The target is an OmpA family protein from Sphingomonas. The site considered here is a helical surface, where hydrophobic side chains lie among charged ones, together with a neighboring strand.

Target sequence: MAGTAHIARLPLIAAALLSSACSHQPPVSRPSALPPPAQQRPLPPPSLLPPTIGDCTPGPFIVFFAWDDTAITPEAAAILDNALAQYANCGRASVRIAGFADRSGPPRYNVVLSLRRAEVVRAYFAGHAVDPTLMTIRAFGEDPAHLRVKTPDGVQQVQNRRVEVTYGPEPD

Starting sequence of the 75-residue minibinder: SENDEIFDEMLEFAQRFEQFASYIAALMEEFLKEPSESYKKLLRKLIKAGKEGNFAEINRLMEEFMKELRKKYGL

Structure prediction before any mutation:
């Protein structure tokens, strides 16, 4: 197994620089916010209404990660795209993004890994025009109180390598 | 311990200032590998700047971190 993800320190630092220099966030060049087909005519429901309208699905929306990895897989992207589609019904709901790891590896390393997973998902939402001021992240690492599947220390478990996205009330 | 306290403060900083989370994760990784006194000094200044809401200082410290990493890795 060529298990070192790559010389991650250099790419991570470069990515962080690029992120912090995102004064160049090109406008979304793809029309990801395509206007809906001209299907609604008389009076469309006000899609800006608070999420107390009954179509808001607050989650959790759960995506999983490969061991020691932060990449969003095609399967995870499909889940996040569905979460984004559901967010359209939630107004300016808060978006809580919680990162987790399994119990394989040192606990503090797993805290940092879970933070990176949460950030990757946050960046995905931001890239789809979700207001960054509505998003929060939490990194739980391998905290036993938050395992989806209880395991002994040291045990890999795909069900624990995850990010959970939940929508809540609009922050004041 | 001092190292645990610094780690917990950095995590709290990253969760409060999500725009810096990828930078903070990189800082925490380097700290876990080698908790040198120079990194502890940088991290304490960063925690203080975060508590003060001093974004100019936060950005300056992030650039200093990058400078230290380039020096450490011969870049």
């Amino acid at each position: 197994m060529a298990g070192t993800a790559h010389i991650a320190r250099l790419p991570l630092i470069a990515a962080a620089l690029l992120s912090s220099a995102c004064s160049h966030q090109p406008p979304v060049s793809r029309p990801s916010a395509l206007p809906p087909p001209a299907q609604q005519r008389p009076l469309p429901p006000p899609s800006l209404l608070p999420p107390t309208i009954g179509d808001c699905t607050p989650g959790p929306f759960i995506v999983f990660f490969a061991w020691d990895d932060t990449a969003i897989t095609p399967e995870a992207a499909a889940i996040l795209d569905n979460a984004l589609a559901q967010y359209a019904n939630c107004g300016r709901a808060s978006v809580r993004i919680a990162g987790f790891a399994d119990r394989s590896g040192p606990p503090r390393y797993n805290v940092v890994l879970s933070l990176r997973r949460a950030e990757v998902v946050r960046a995905y939402f931001a890239g789809h025009a979700v207001d960054p001021t509505l998003m929060t992240i939490r990194a739980f690492g391998e905290d036993p109180a938050h395992l989806r599947v209880k395991t002994p220390d040291g045990v890999q478990q795909v069900q624990n390598r995850r990010v959970e996205v939940t929508y809540g009330p609009e922050p004041d | 311990s001092e190292n645990d306290e610094i780690f917990d403060e950095m995590l709290e900083f990253a969760q409060r200032f999500e725009q810096f989370a990828s930078y903070i994760a990189a800082l925490m990784e380097e700290f876990l590998k080698e908790p040198s006194e120079s990194y502890k000094k940088l991290l304490r200044k960063l925690i203080k700047a975060g508590k003060e809401g001093n974004f100019a200082e936060i950005n300056r410290l992030m650039e200093e971190f990058m400078k230290e990493l380039r020096k450490k890795y011969g870049l």

All structures, and the effect of every replacement, are computed rather than measured. In the starting complex, F7, L11 and A14 of the binder's first helix cover target V111, V112 and L115, while binder D8 forms a salt bridge with target R108 and binder Q15 reaches the strand. The binder's second helix contributes A21, A25, M28, E29 and L32. Each design is made from, and compared with, the baseline, meaning the best sequence up to that point.

With E18K introduced, the predicted affinity of the binder holds steady, and the starting sequence remains the baseline. In the loop after the first helix, the glutamate lies against target R122 and I137. Lysine keeps both contacts in a shifted pose, adds target M135, and hydrogen bonds to the target backbone at P132 and M135. These extra contacts bring no evident benefit.

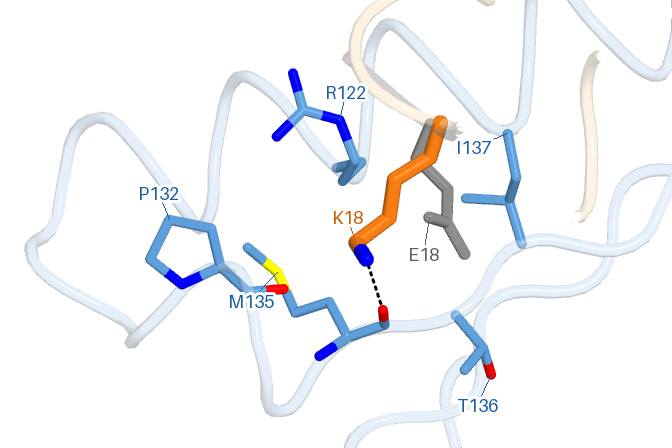
E18K, with the old side chain in gray, the new one in orange, and target R122, P132, M135, T136 and I137 in blue. Each close-up shows one of several predicted models, with close polar atoms joined by dashes; only those that persist from model to model count as bonds in the text.

Scoring D4W suggests much poorer predicted binding to the target, and the replacement is discarded. The aspartate, early in the first helix, only grazes target R108, and the tryptophan variant cannot be placed reliably. A bulky ring may be a poor substitute for a small acid near this positive charge.

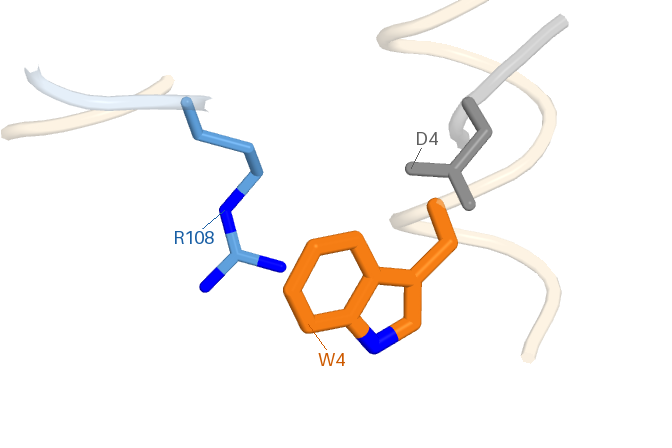
D4W, shown with target R108.

Y23E+M66E is predicted to outperform the baseline by a wide margin, and both replacements are carried forward. Position 23, in the second helix, goes from no stable contact to brushing target A8, while position 66, in the fourth, moves from target L17 to I7 as the pose changes. These nonpolar residues near the target's N terminus are unlikely partners for glutamate, so the contacts do not explain the gain, and neither replacement can be credited alone.

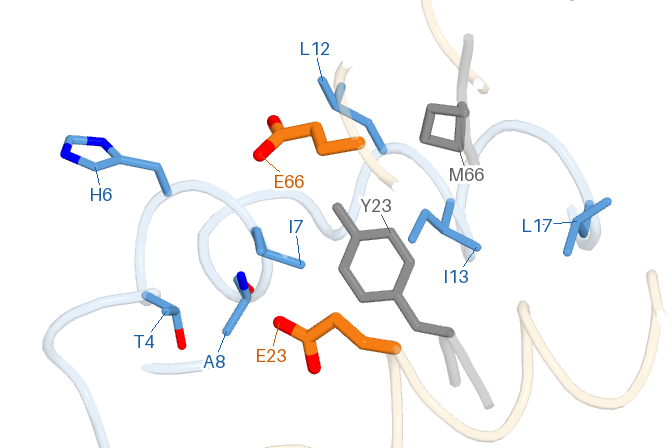
Y23E+M66E, shown with target residues including I7, A8 and L17.

What N59K does to predicted binding is reduce it sharply, so the asparagine stays. This fourth-helix residue has no persistent contact with the target, yet lysine leaves the complex without a dependable pose. No lost interaction accounts for the result.

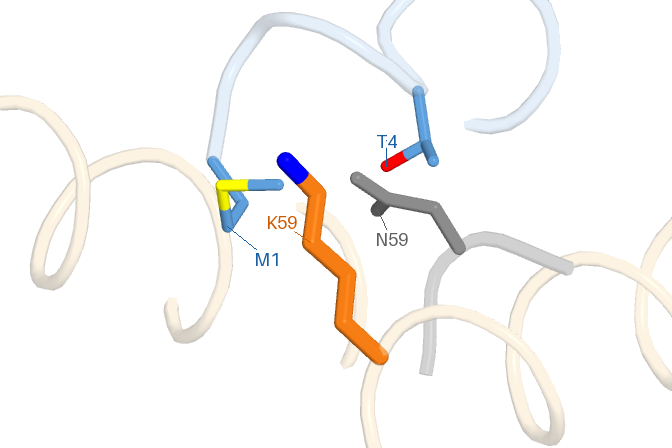
N59K, superimposed on the earlier design's pose, with target M1 and T4.

Modeling suggests that E30D greatly loosens binding, and it is not retained. The glutamate sits in the second helix without a regular partner on the target. Aspartate keeps the charge, but the binder's placement becomes uncertain. Its lower helix propensity is a possible cause, although the contacts offer no evidence either way.

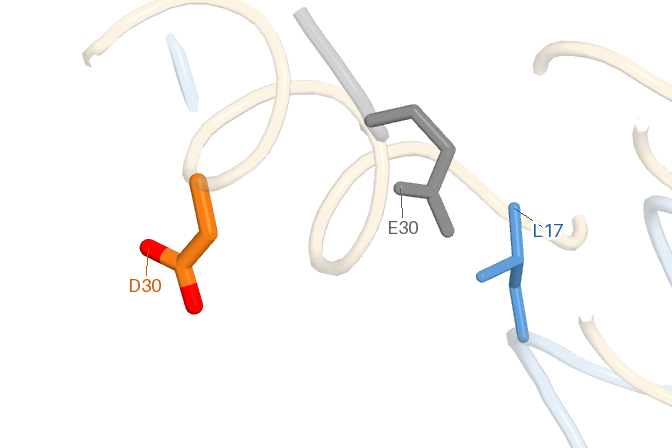
E30D, superimposed on the earlier design's pose, with target L17.

With E29V introduced, predicted affinity falls steeply, and the baseline stands. From the second helix, the glutamate rests against target V112 and R116 and forms a salt bridge with the arginine. Valine only skims V112 in an altered pose. The loss probably reflects a side chain with neither the reach nor the charge to engage R116.

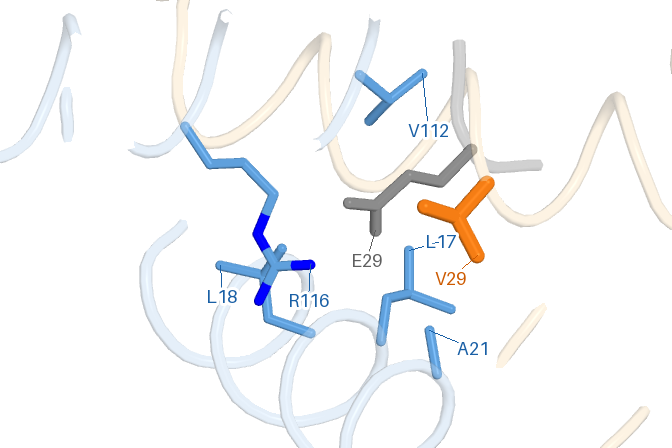
E29V, shown with target V112 and R116, as well as L17, L18 and A21.

F7Y is predicted to bind the target far more weakly, so phenylalanine is kept. Its ring extends from the first helix onto target R108, V111 and V112, whereas the tyrosine variant has no trustworthy pose. The two differ by a single hydroxyl, which may be costly to accommodate against the nonpolar valines.

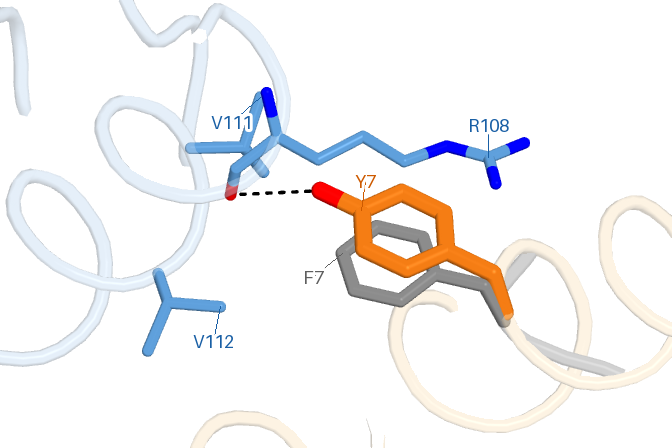
F7Y, shown with target R108, V111 and V112.

The N3A design is predicted to underperform the baseline and is set aside. Near the start of the first helix, the asparagine makes glancing contact with target R108; alanine loses it, and the pose moves. So faint a contact is at most a partial explanation.

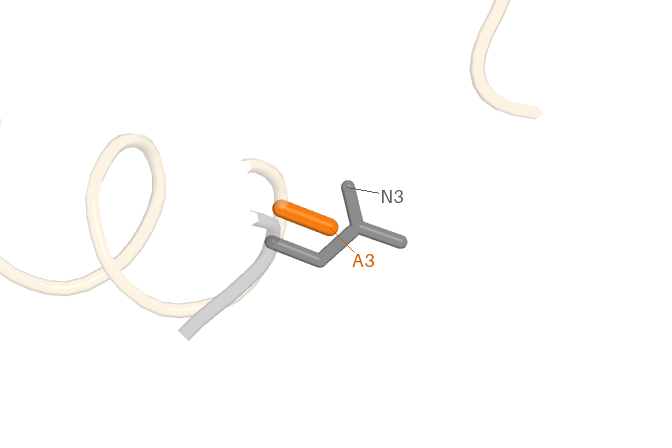
N3A, with no target residue close enough to be drawn.

The computed effect of D4E+A14S is a large reduction in binding, and neither replacement is adopted. In the baseline's first helix, D4 now forms a salt bridge with target R108, and A14 sits against target L115. The variant cannot be positioned with confidence. A longer acid might misalign the bridge, or a hydroxyl might suit the leucine poorly, but the two effects cannot be separated.

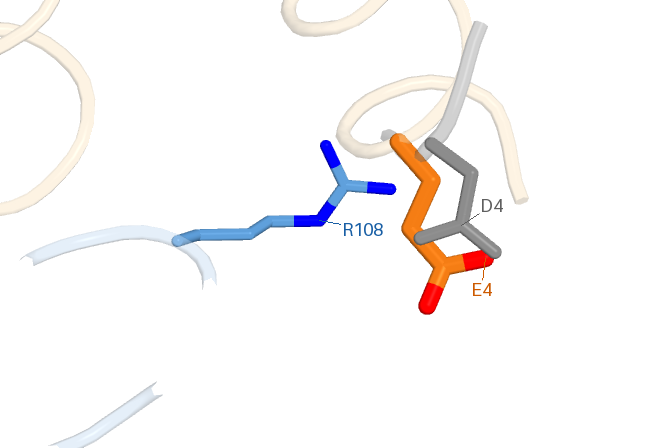
D4E, shown with target R108.

The modeled complex suggests that K33L loosens binding considerably, and the lysine remains. Neither side chain at this second-helix position holds a contact with the target. The pose changes, bringing binder E23 and F65 against target I13, but these new contacts do not show why the design fares badly.

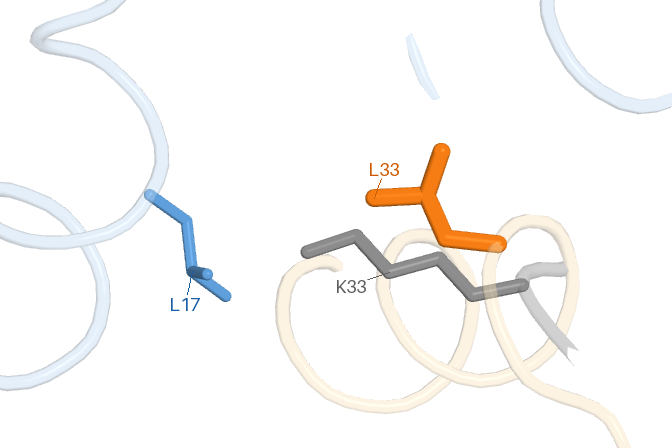
K33L, shown with target L17.

With E18P introduced, predicted affinity rises markedly, and this design becomes the baseline. The loop glutamate touches target R122, T136 and I137, whereas proline, in an adjusted pose, touches only I137. Its nonpolar ring suits the isoleucine, and its restricted backbone may steady the turn between the two binding helices. Such rigidity would also explain why proline helps where the flexible lysine does not.

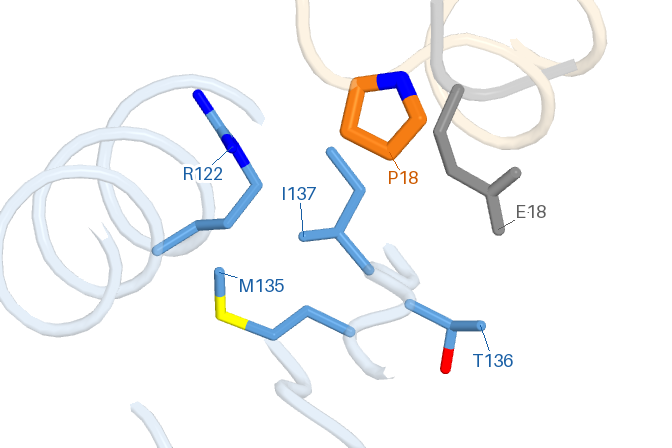
E18P, shown with target R122, M135, T136 and I137.

Scoring R16E suggests essentially unchanged predicted binding, and the baseline is kept. The pose moves, but neither residue at this position late in the first helix engages the target consistently, which may be why the charge reversal is tolerated.

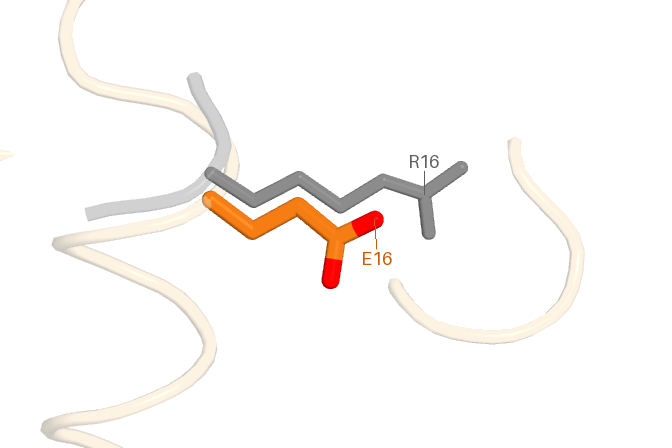
R16E, with no target residue near enough to appear.

A14M is predicted to fall far short of the baseline and is rejected. Alanine contacts target L115 from the first helix, and methionine reaches both L115 and I137. The binder shifts, so that its A25 also meets target L115 while its Q15 loses the hydrogen bond to the backbone of target A139. The larger side chain appears to add hydrophobic contact at the expense of the close fit that alanine allows.

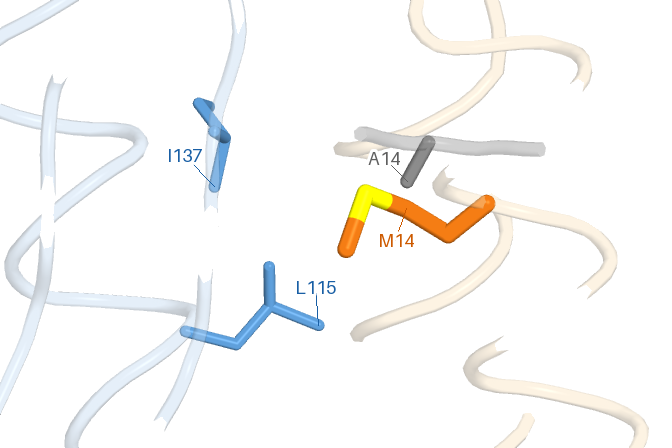
A14M, shown with target L115 and I137.

What N3D does to predicted binding is essentially nothing, so asparagine is retained. Like alanine, aspartate gives up the marginal contact with target R108 as the pose shifts, making that contact an unlikely cause of the N3A penalty. Asparagine and aspartate both suit the start of a helix, which may be the more relevant property.

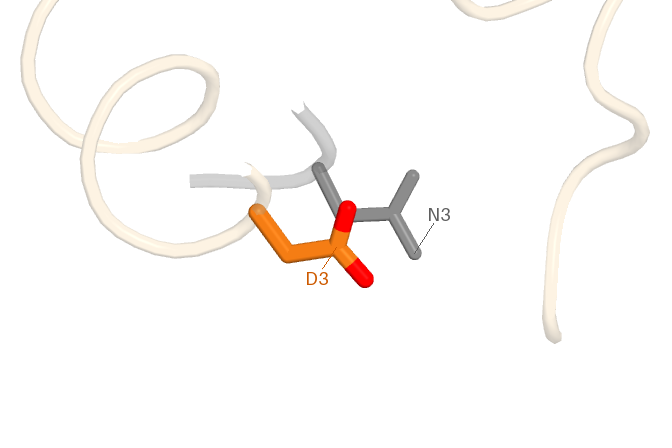
N3D, with no target residue within drawing range.

The modeled complex suggests that E68K does not appreciably change binding, and it is not carried forward. Although the pose differs, neither glutamate nor lysine at this fourth-helix position finds a lasting partner on the target, so its charge seems to matter little.

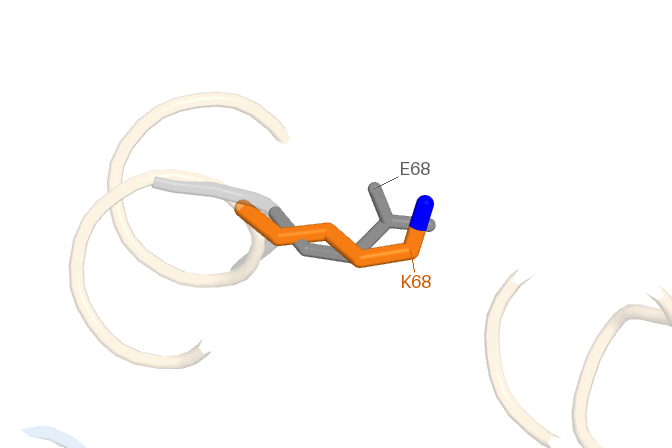
E68K, with the old binder superimposed on the new pose and no target residue close enough to be drawn.

With A49L introduced, predicted affinity rises, giving a new baseline. Position 49 lies in the third helix and makes no sustained target contact as either residue. The pose adjusts, however, and binder D4 now packs against target R108. Leucine may fill space between the binder's own helices and so influence the interface indirectly.

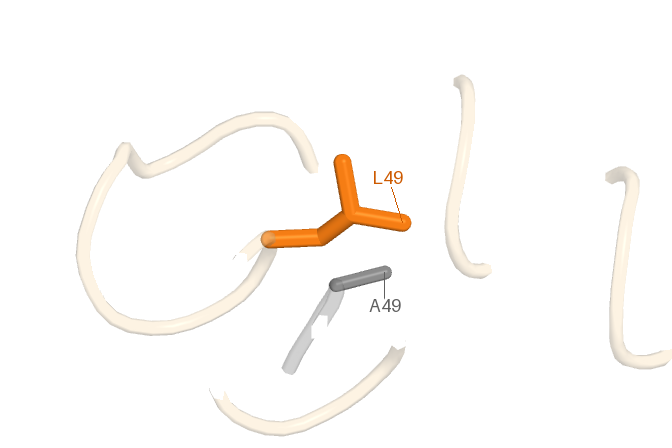
A49L, with no target residue near enough to be shown.

E23Y+E66M, which restores both starting residues, is predicted to perform like the baseline, so the glutamates stay. Neither position has a stable target contact before or after, and binder D4 loses its packing against target R108 as the pose moves. The pair's large earlier advantage thus seems to depend on context, since it is no longer apparent with P18 and L49 present.

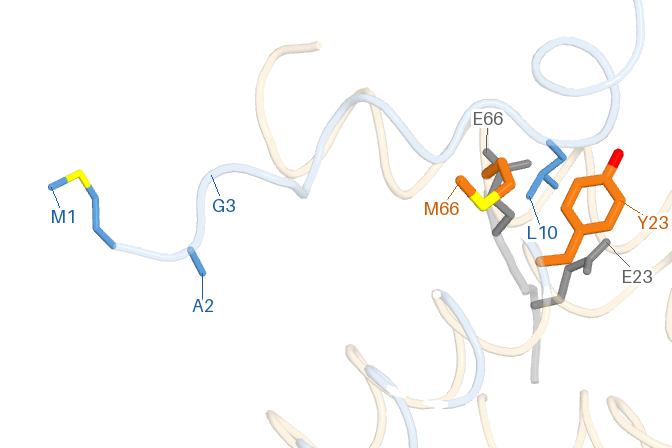
E23Y+E66M, shown with target M1, A2, G3 and L10.

What Q15S does to predicted binding is weaken it severely, and glutamine is kept. From the first helix, it lies against target R138 and hydrogen bonds to the backbone of target A139. Serine bonds instead to the backbone of target I137, the pose changes, and binder D4 no longer packs against target R108. As with A14M, a poor result accompanies loss of the A139 bond, suggesting that this particular bond helps to position the binder.

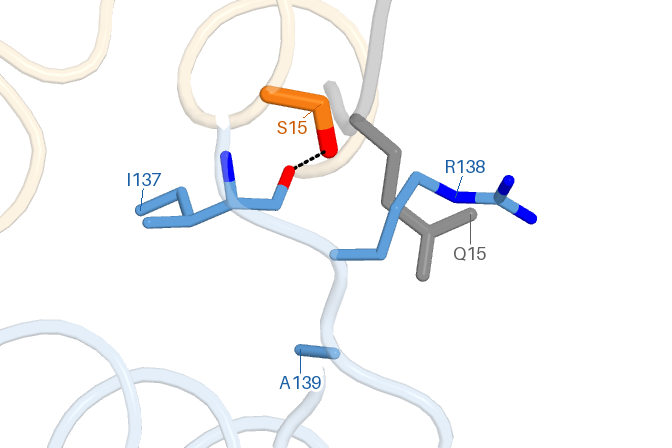
Q15S, shown with target I137, R138 and A139.

The best design overall is E18P+Y23E+A49L+M66E, which has a confidently modeled interface and is predicted to bind far better than the starting sequence.

Final sequence: SENDEIFDEMLEFAQRFPQFASEIAALMEEFLKEPSESYKKLLRKLIKLGKEGNFAEINRLMEEFEKELRKKYGL

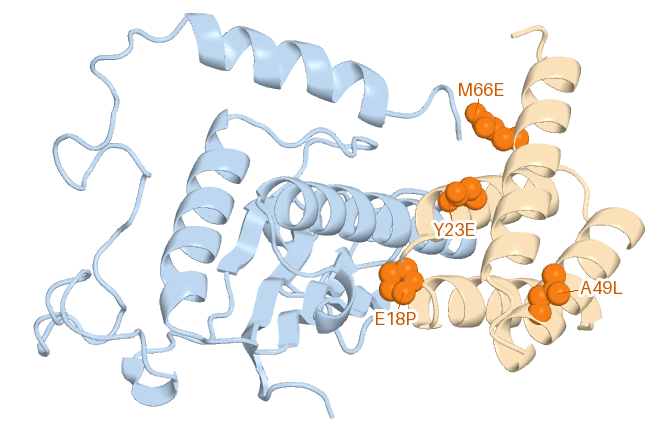
The whole final complex, with the target in pale blue, the binder in pale orange, and side chains that differ from the start as orange spheres.

Against this target, the predictions favor a closely fitted hydrophobic center flanked by acids. Binder F7, L11, A14 and M28 cover target V111, V112 and L115, with phenylalanine preferred over tyrosine at position 7 and small alanine over methionine at 14. Binder D4 and D8 form salt bridges with target R108, and binder E29 with target R116. Binder A21, A25 and L32 complete the surface against target E119, R116 and R108, respectively, although their roles, like those of binder D8, L11 and M28, rest on modeled contacts alone. Toward the strand, the favored residues are glutamine at 15, long enough to bond to the backbone of target A139, and proline at 18, which meets target R122 and I137 in the final complex. Away from the interface, leucine is preferred to alanine at 49.

The predictions argue against adding bulk at binder positions 4 and 14, adding a hydroxyl at 7, shortening the side chain at 15, or removing the acid at 29, and they prefer asparagine or aspartate to alanine at 3. Positions without target contacts also call for care: charge reversals at 16 and 68 are tolerated, but E30D, K33L and N59K are strongly disfavored. Overall, predicted binding is better served by preserving the salt bridges, the close hydrophobic fit and the hydrogen bond to target A139 than by simply adding contacts.